The target is a Streptomyces protein containing a ribosomal protein L7/L12 C-terminal domain, and the sequence used here may cover only part of it.

Target sequence: MSGSKQQIALVTPVAAEVQQEAHAFVADGREAKAVKCLRKATGLGLPEAQAALQLLRSGKALPVDYPQALENLEALDSDLMGELASLLAEGHSVKAVKVLRERMDLSLTSGYRLVKQLEDREAS

Its site is mostly helical, and the design that faces it is a 65-residue minibinder with three helices.

Starting binder: SEARELFLRMLAGELEYLREKGFSREERARVRRAMIEFYREGPGSPEDRKLDAAAAADAVLRAAQ

Folding the sequences together gives this model.
């Protein structure tokens, strides 16, 4: 249950500078500002941004770009990654985005960008 | 064009996804209009406009609830 919001956060890039800013707000006792900072940078909803902040507070880094986000997705659900790669090999990129969003409850932008990153990686 | 066909597939996929998730006809219509507007009238390359359309869809859905 609560893990799905953390999973979304782990596949949503946050620039290193923004992660540092969020840390600074937390250190100053301003948790609400840290969450607002993360929401502004990512477009995440409140529950997902709160989960992102909890990950940072626990000492985990968020991905800084889509290559790292994709690495996290693979670590979170390697079976899903296999499904996406198979769909992309068949030229079914729209379906791959749909499958990813249904499994992870991602926004359209996030789903599209992650699938595009995987497609670019699979191209040779 | 190939770029326009890819956008139309993206749009159709999104509307089907929303229908399956139980979004109302009105919500889906708002998403459709926003995605088309941003793709057609947006600046930049066709790829940039597809990303803008995706962001517009997300913004419409976020504002709905």
């Amino acid at each position: 249950m609560s893990g799905s919001k953390q999973q979304i956060a782990l596949v949503t890039p946050v620039a290193a500078e923004v992660q540092q800013e969020a840390h600074a707000f937390v250190a100053d006792g301003r948790e609400a500002k840290a969450v607002k900072c993360l929401r502004k940078a990512t477009g995440l909803g409140l529950p997902e941004a709160q989960a992102a902040l909890q990950l940072l507070r626990s000492g985990k880094a968020l991905p800084v770009d889509y290559p790292q986000a994709l690495e996290n997705l693979e670590a979170l659900d390697s079976d899903l990654m296999g499904e996406l790669a198979s769909l992309l090999a068949e030229g079914h990129s729209v379906k791959a985005v749909k499958v990813l969003r249904e499994r992870m409850d991602l926004s359209l932008t996030s789903g599209y960008r992650l699938v595009k990153q995987l497609e670019d990686r699979e191209a040779s | 064009s190939e770029a326009r066909e890819l956008f139309l597939r993206m749009l159709a996929g999104e509307l089907e996804y929303l229908r399956e998730k139980g979004f109302s006809r009105e919500e889906r219509a708002r998403v459709r209009r926003a995605m088309i507007e941003f793709y057609r009238e947006g600046p930049g390359s066709p790829e940039d406009r597809k990303l803008d359309a995706a962001a517009a869809a997300d913004a419409v859905l976020r504002a709905a609830q």

On the target, V94, L108 and Y112 offer nonpolar surface, with charged residues such as K98, R101, D105 and K116 nearby. The starting binder meets the site mainly through helices 1 and 3. All structures and outcomes here come from a model that predicts structure, and no binding has been measured. Each variant carries one or two swaps and is compared with the parent, the best design up to that point.

What happens with L6->E, when the leucine in binder helix 1 has no lasting contact with the target?

Predicted binding is about the same, so the starting design remains the parent. E6 only grazes target V94, and binder Y17 gains a hydrogen bond to target D105. Apparently these additions are not enough to matter here.

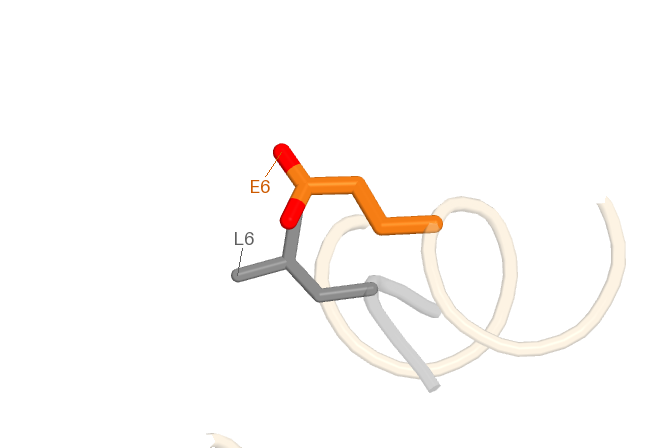
L6->E is shown with the old side chain gray and the new one orange; target residues, blue in close-ups, are too distant to be drawn here. These views use one predicted model apiece and draw its polar contacts as dashes; only those that persist from model to model count as bonds in the text.

In helix 1, binder R9 rests against target V94, and M10 against target L108 and Y112. How do R9->Y and M10->F fare together?

The variant is predicted to bind better and becomes the parent. Y9 and F10 keep the same partners, while binder E16 gains a salt bridge with target K98. Aromatic rings may cover this nonpolar surface more fully than flexible chains do, though the pair does not show which swap matters.

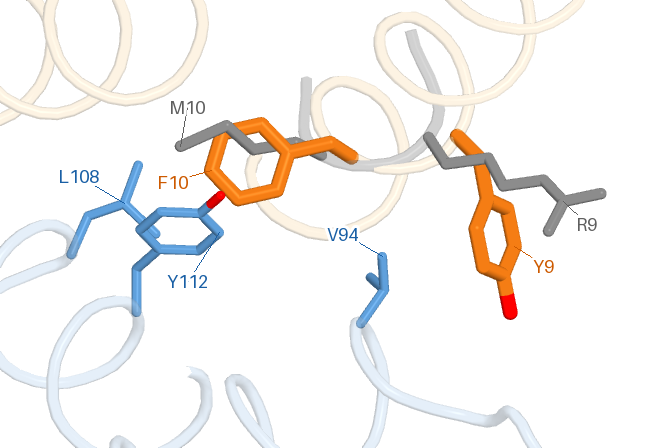
M10->F and R9->Y are shown with target V94, L108 and Y112.

Binder F10 now lies against target L108 and Y112. What does F10->H do?

It is predicted to bind far worse, and phenylalanine stays. The binder cannot be placed with confidence, so there are no new contacts to read. Histidine is smaller and more polar, and probably suits this hydrophobic patch poorly.

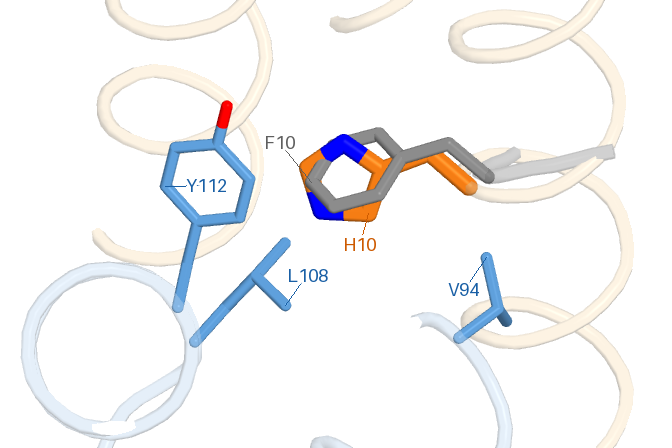
F10->H is laid onto the parent's pose beside target V94, L108 and Y112.

Binder L6 has no regular target partner, while K50 in helix 3 leans on target Y112. What comes of combining L6->E with K50->M?

This pair is predicted to bind better, and both swaps are carried forward. E6 sits against target V94, and M50 keeps the contact with Y112. Binder Y17 gains a hydrogen bond to target D105, while binder E20 loses its salt bridge with target K98 and binder E47 its hydrogen bond to target Y112. Methionine plausibly covers the tyrosine ring without bringing a charge along. L6->E alone changed little, but that was in a different parent, so the credit remains uncertain.

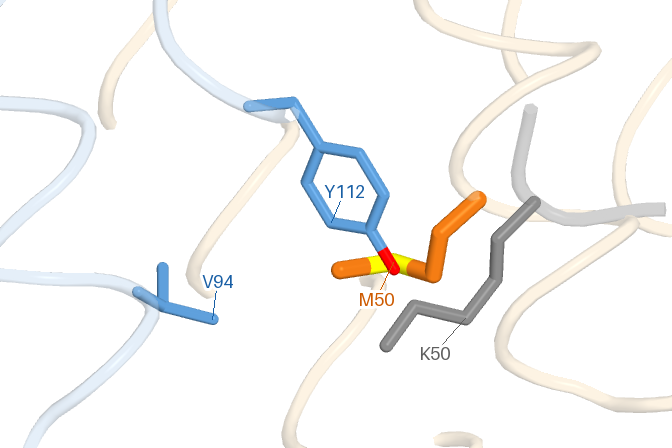
K50->M is shown with target V94 and Y112.

E14 in binder helix 1 forms a salt bridge with target R101 and touches target L108. How does E14->Q compare?

With glutamine the design is predicted to bind better, making it the new parent. Q14 hydrogen bonds to R101 and still touches L108. Binder E47 now meets target K116, and binder Y17 loses contact with target E102. A neutral amide may be cheaper to bury beside leucine than a carboxylate, while still giving the arginine a partner.

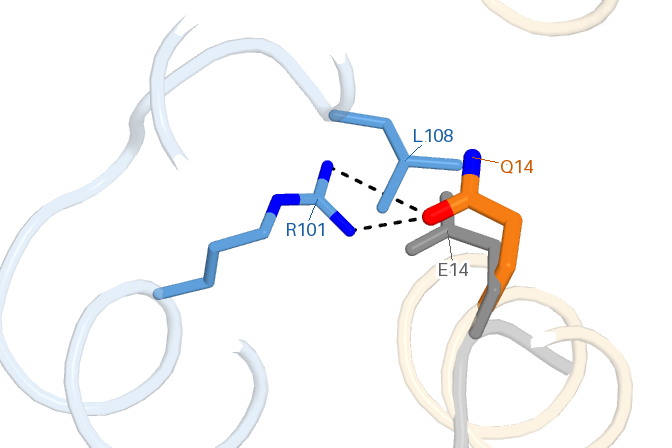
E14->Q is shown with target R101 and L108.

Binder F10 contacts target V94, L108 and Y112, and farther along helix 1, Y17 lies against target R101 and hydrogen bonds to D105. What follows from F10->E with Y17->L?

The variant is predicted to bind far worse and is dropped. No reliable pose emerges. A charge in the nonpolar patch is probably costly, and leucine cannot make tyrosine's hydrogen bond, so either swap or both could be responsible.

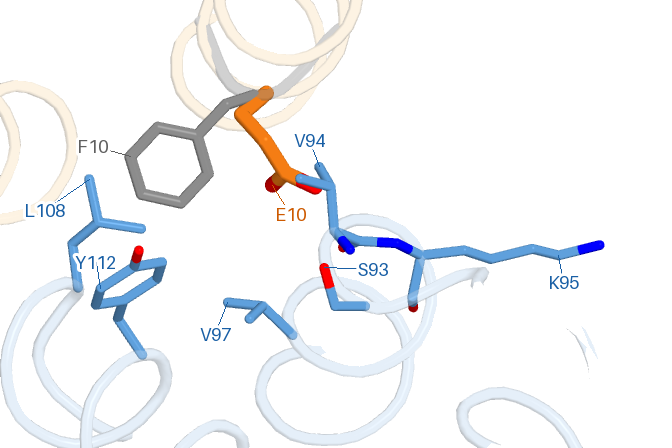
F10->E is laid onto the parent's pose among target residues including V94, V97, L108 and Y112.

G13 in binder helix 1 makes no consistent target contact. What is the effect of G13->N?

The asparagine variant is predicted to bind better and takes over as parent. N13 reaches target K98, although binder D58 loses its contact with target S107. The added side chain probably fills unused space at the interface, and replacing glycine may also steady the helix.

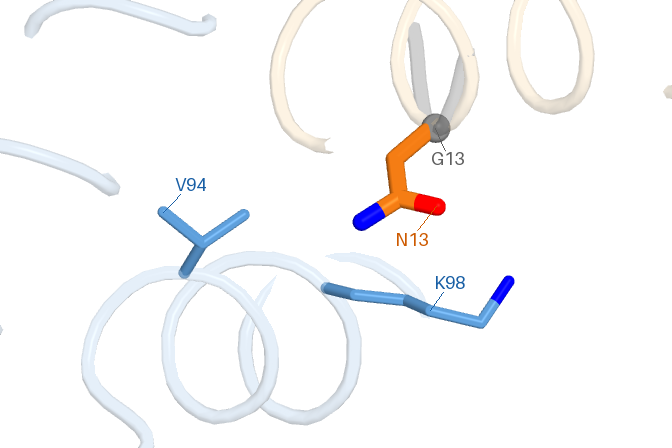
G13->N is shown with target V94 and K98.

With N13 in place, binder F10 still touches target V94, L108 and Y112. How does F10->H fare in this parent?

Again it is predicted to bind far worse, and the parent stands. The pose shifts, with H10 touching target V94, V97 and Y112 but no longer L108. Binder E6 loses a hydrogen bond to target S93, and binder E47 and D58 lose their packing against target K116 and L108, respectively. This suggests that phenylalanine helps seat the whole binder.

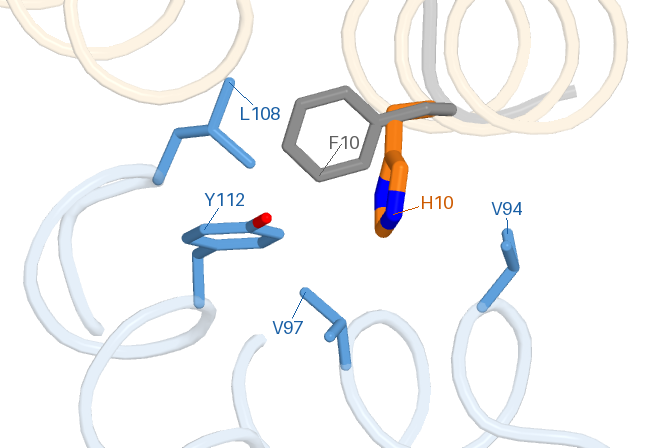
F10->H is shown with target V94, V97, L108 and Y112.

M35 in binder helix 2 touches target L108, and E47 in helix 3 touches target K116. What do M35->F and E47->D do together?

The result is predicted to bind much worse, so neither swap is kept. Its placement is too uncertain to give contacts. A rigid ring might crowd the space near L108, and the shorter aspartate might fall short of K116, but the two effects cannot be separated.

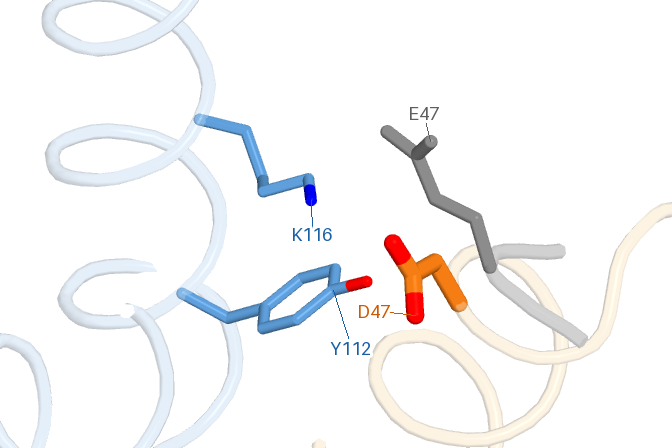
E47->D is laid onto the parent's pose near target Y112 and K116.

Neither binder E20 in helix 1 nor R30 in helix 2 holds a steady contact with the target. What if E20->R and R30->E reverse both charges?

Predicted binding hardly moves, and the parent is retained. R20 forms a salt bridge with target E102, while E30 finds no target partner. A salt bridge at the rim may gain little because water already accommodates both charges.

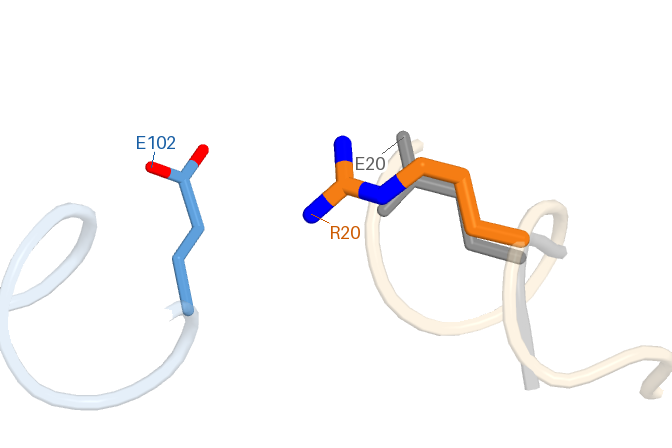
E20->R is shown with target E102.

E37 in binder helix 2 has no persistent target partner. How does E37->R turn out?

The variant is predicted to bind about as well as the parent and is not adopted. R37 also stays out of contact, which probably explains why its charge matters so little.

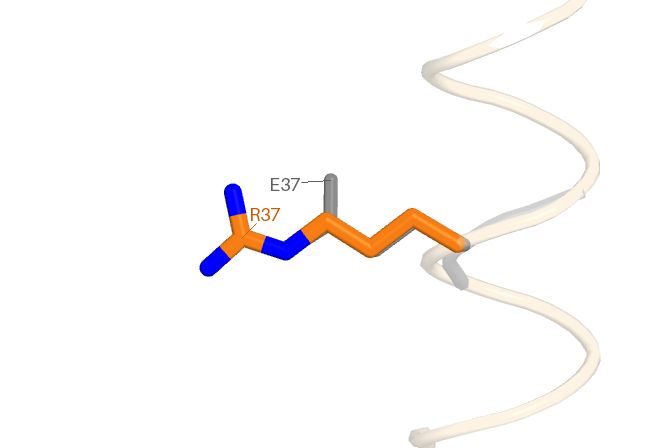
E37->R is shown with no target residue close enough to be drawn.

Binder F10 sits against target V94, L108 and Y112, and binder E47 against target K116. What happens when F10->H is paired with E47->Y?

This combination is predicted to bind far worse and is set aside. It yields no trustworthy pose. Histidine alone was enough for a large predicted loss, so tyrosine evidently fails to rescue it, and the effect of E47->Y itself remains unknown.

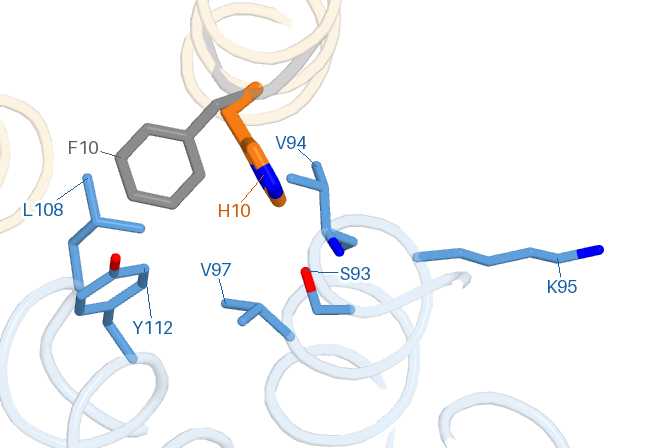
F10->H is laid onto the parent's pose among target residues including V94, L108 and Y112.

R62 in binder helix 3 only brushes G43 in a target loop. What does R62->Y bring?

Tyrosine gives a design that is predicted to bind worse, so arginine stays. Y62 settles against target R39 and G43, and binder D58 regains its contact with target S107. These added contacts do not explain the loss, and they show that touching more of the target need not improve a prediction.

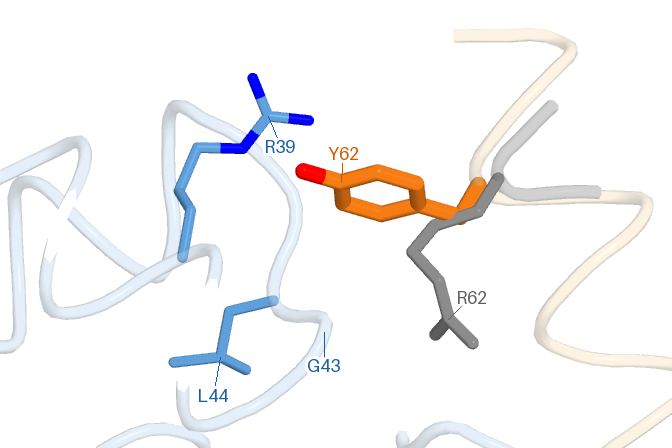
R62->Y is shown with target R39, G43 and L44.

Binder M35 meets target L108, and binder E47 meets target K116. How does the design respond to M35->Q with E47->P?

It is predicted to bind far worse, and both swaps are discarded. The binder adopts a different pose, in which Q35 has no stable target contact and P47 just skims target R101 and L108. Glutamine may weaken the nonpolar cover of L108, and proline may distort helix 3, but neither is tested alone.

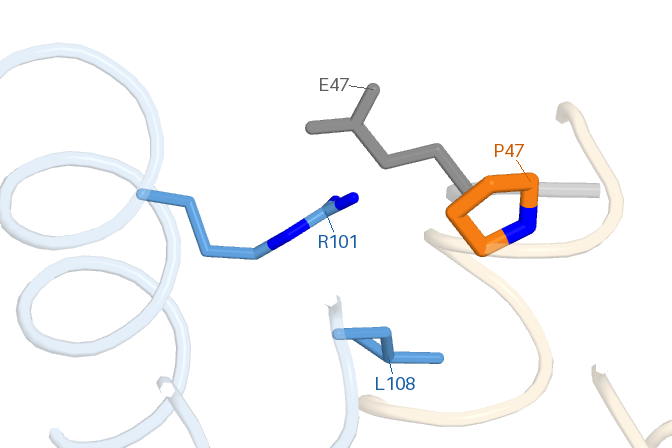
E47->P is shown with target R101 and L108, with the parent laid onto the new pose.

Binder Y9 lies against target V94 and K95, while Y17 touches target R101 and hydrogen bonds to D105. What results from Y9->R with Y17->W?

The pair is predicted to bind much worse, leaving the parent in place. R9 touches V94 but not K95, and W17 keeps R101 but loses the bond to D105. Tryptophan is bulkier and lacks the hydroxyl, which could matter, though this variant alone cannot assign the loss.

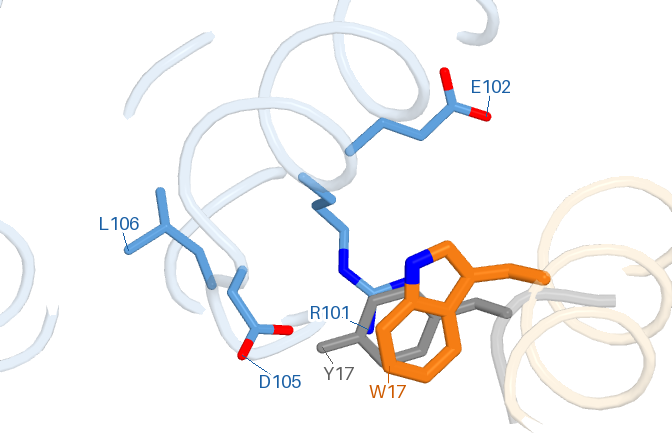
Y17->W is shown with target R101, E102, D105 and L106.

What does Y9->R do by itself, replacing the binder ring that lies against target V94 and K95?

Predicted binding is essentially unchanged, and the parent keeps Y9. R9 makes only glancing contact with V94, so close packing here seems dispensable. By inference, the preceding loss comes from Y17->W, alone or in combination, and the early gain from two aromatic swaps probably owes more to M10->F.

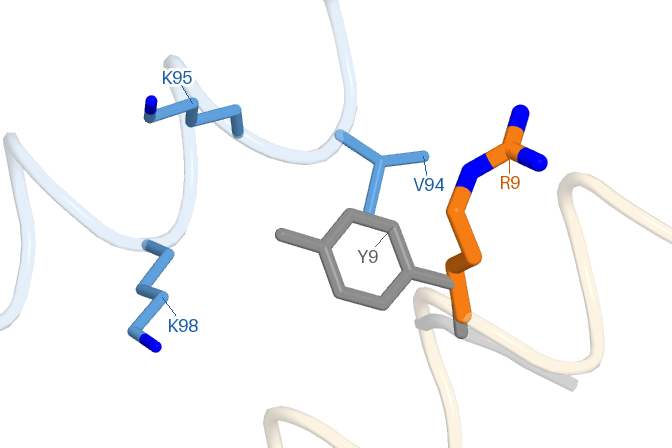
Y9->R is shown with target V94, K95 and K98.

The best design carries L6->E, R9->Y, M10->F, G13->N, E14->Q and K50->M. It is predicted to bind far better than the start, and its interface is modelled with confidence.

Final binder: SEAREEFLYFLANQLEYLREKGFSREERARVRRAMIEFYREGPGSPEDRMLDAAAAADAVLRAAQ

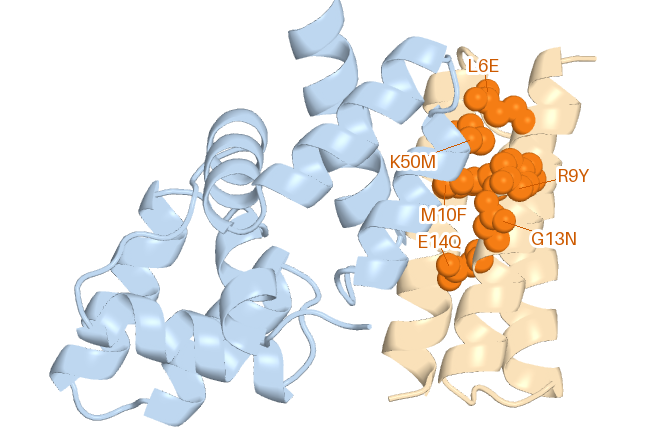
The whole final complex is shown with the target pale blue, the binder pale orange and the side chains that differ from the start as orange spheres.

The predictions favor a binder that covers target V94, L108 and Y112 with nonpolar side chains. Phenylalanine at binder position 10 has the clearest support, with M35, M50, L51 and A54 completing the cover. Binder A55 and D58 hydrogen bond to target T109, and D58 also to the backbone of L108, although positions 51, 54, 55 and 58 are never varied.

Around that core, the predictions favor binder N13 against target K98, a neutral Q14 bonding to target R101, and Y17 reaching target R101 and D105. In the final model, binder E16 and K21 add salt bridges to target K98 and D105. Binder position 9 accepts tyrosine or arginine, and the charge reversals tried at 20, 30 and 37 make little difference.

The predictions argue against histidine at binder position 10, tyrosine at 62 and probably tryptophan at 17. They also disfavor F10->E with Y17->L and both paired changes at 35 and 47, though the share of each swap is unresolved.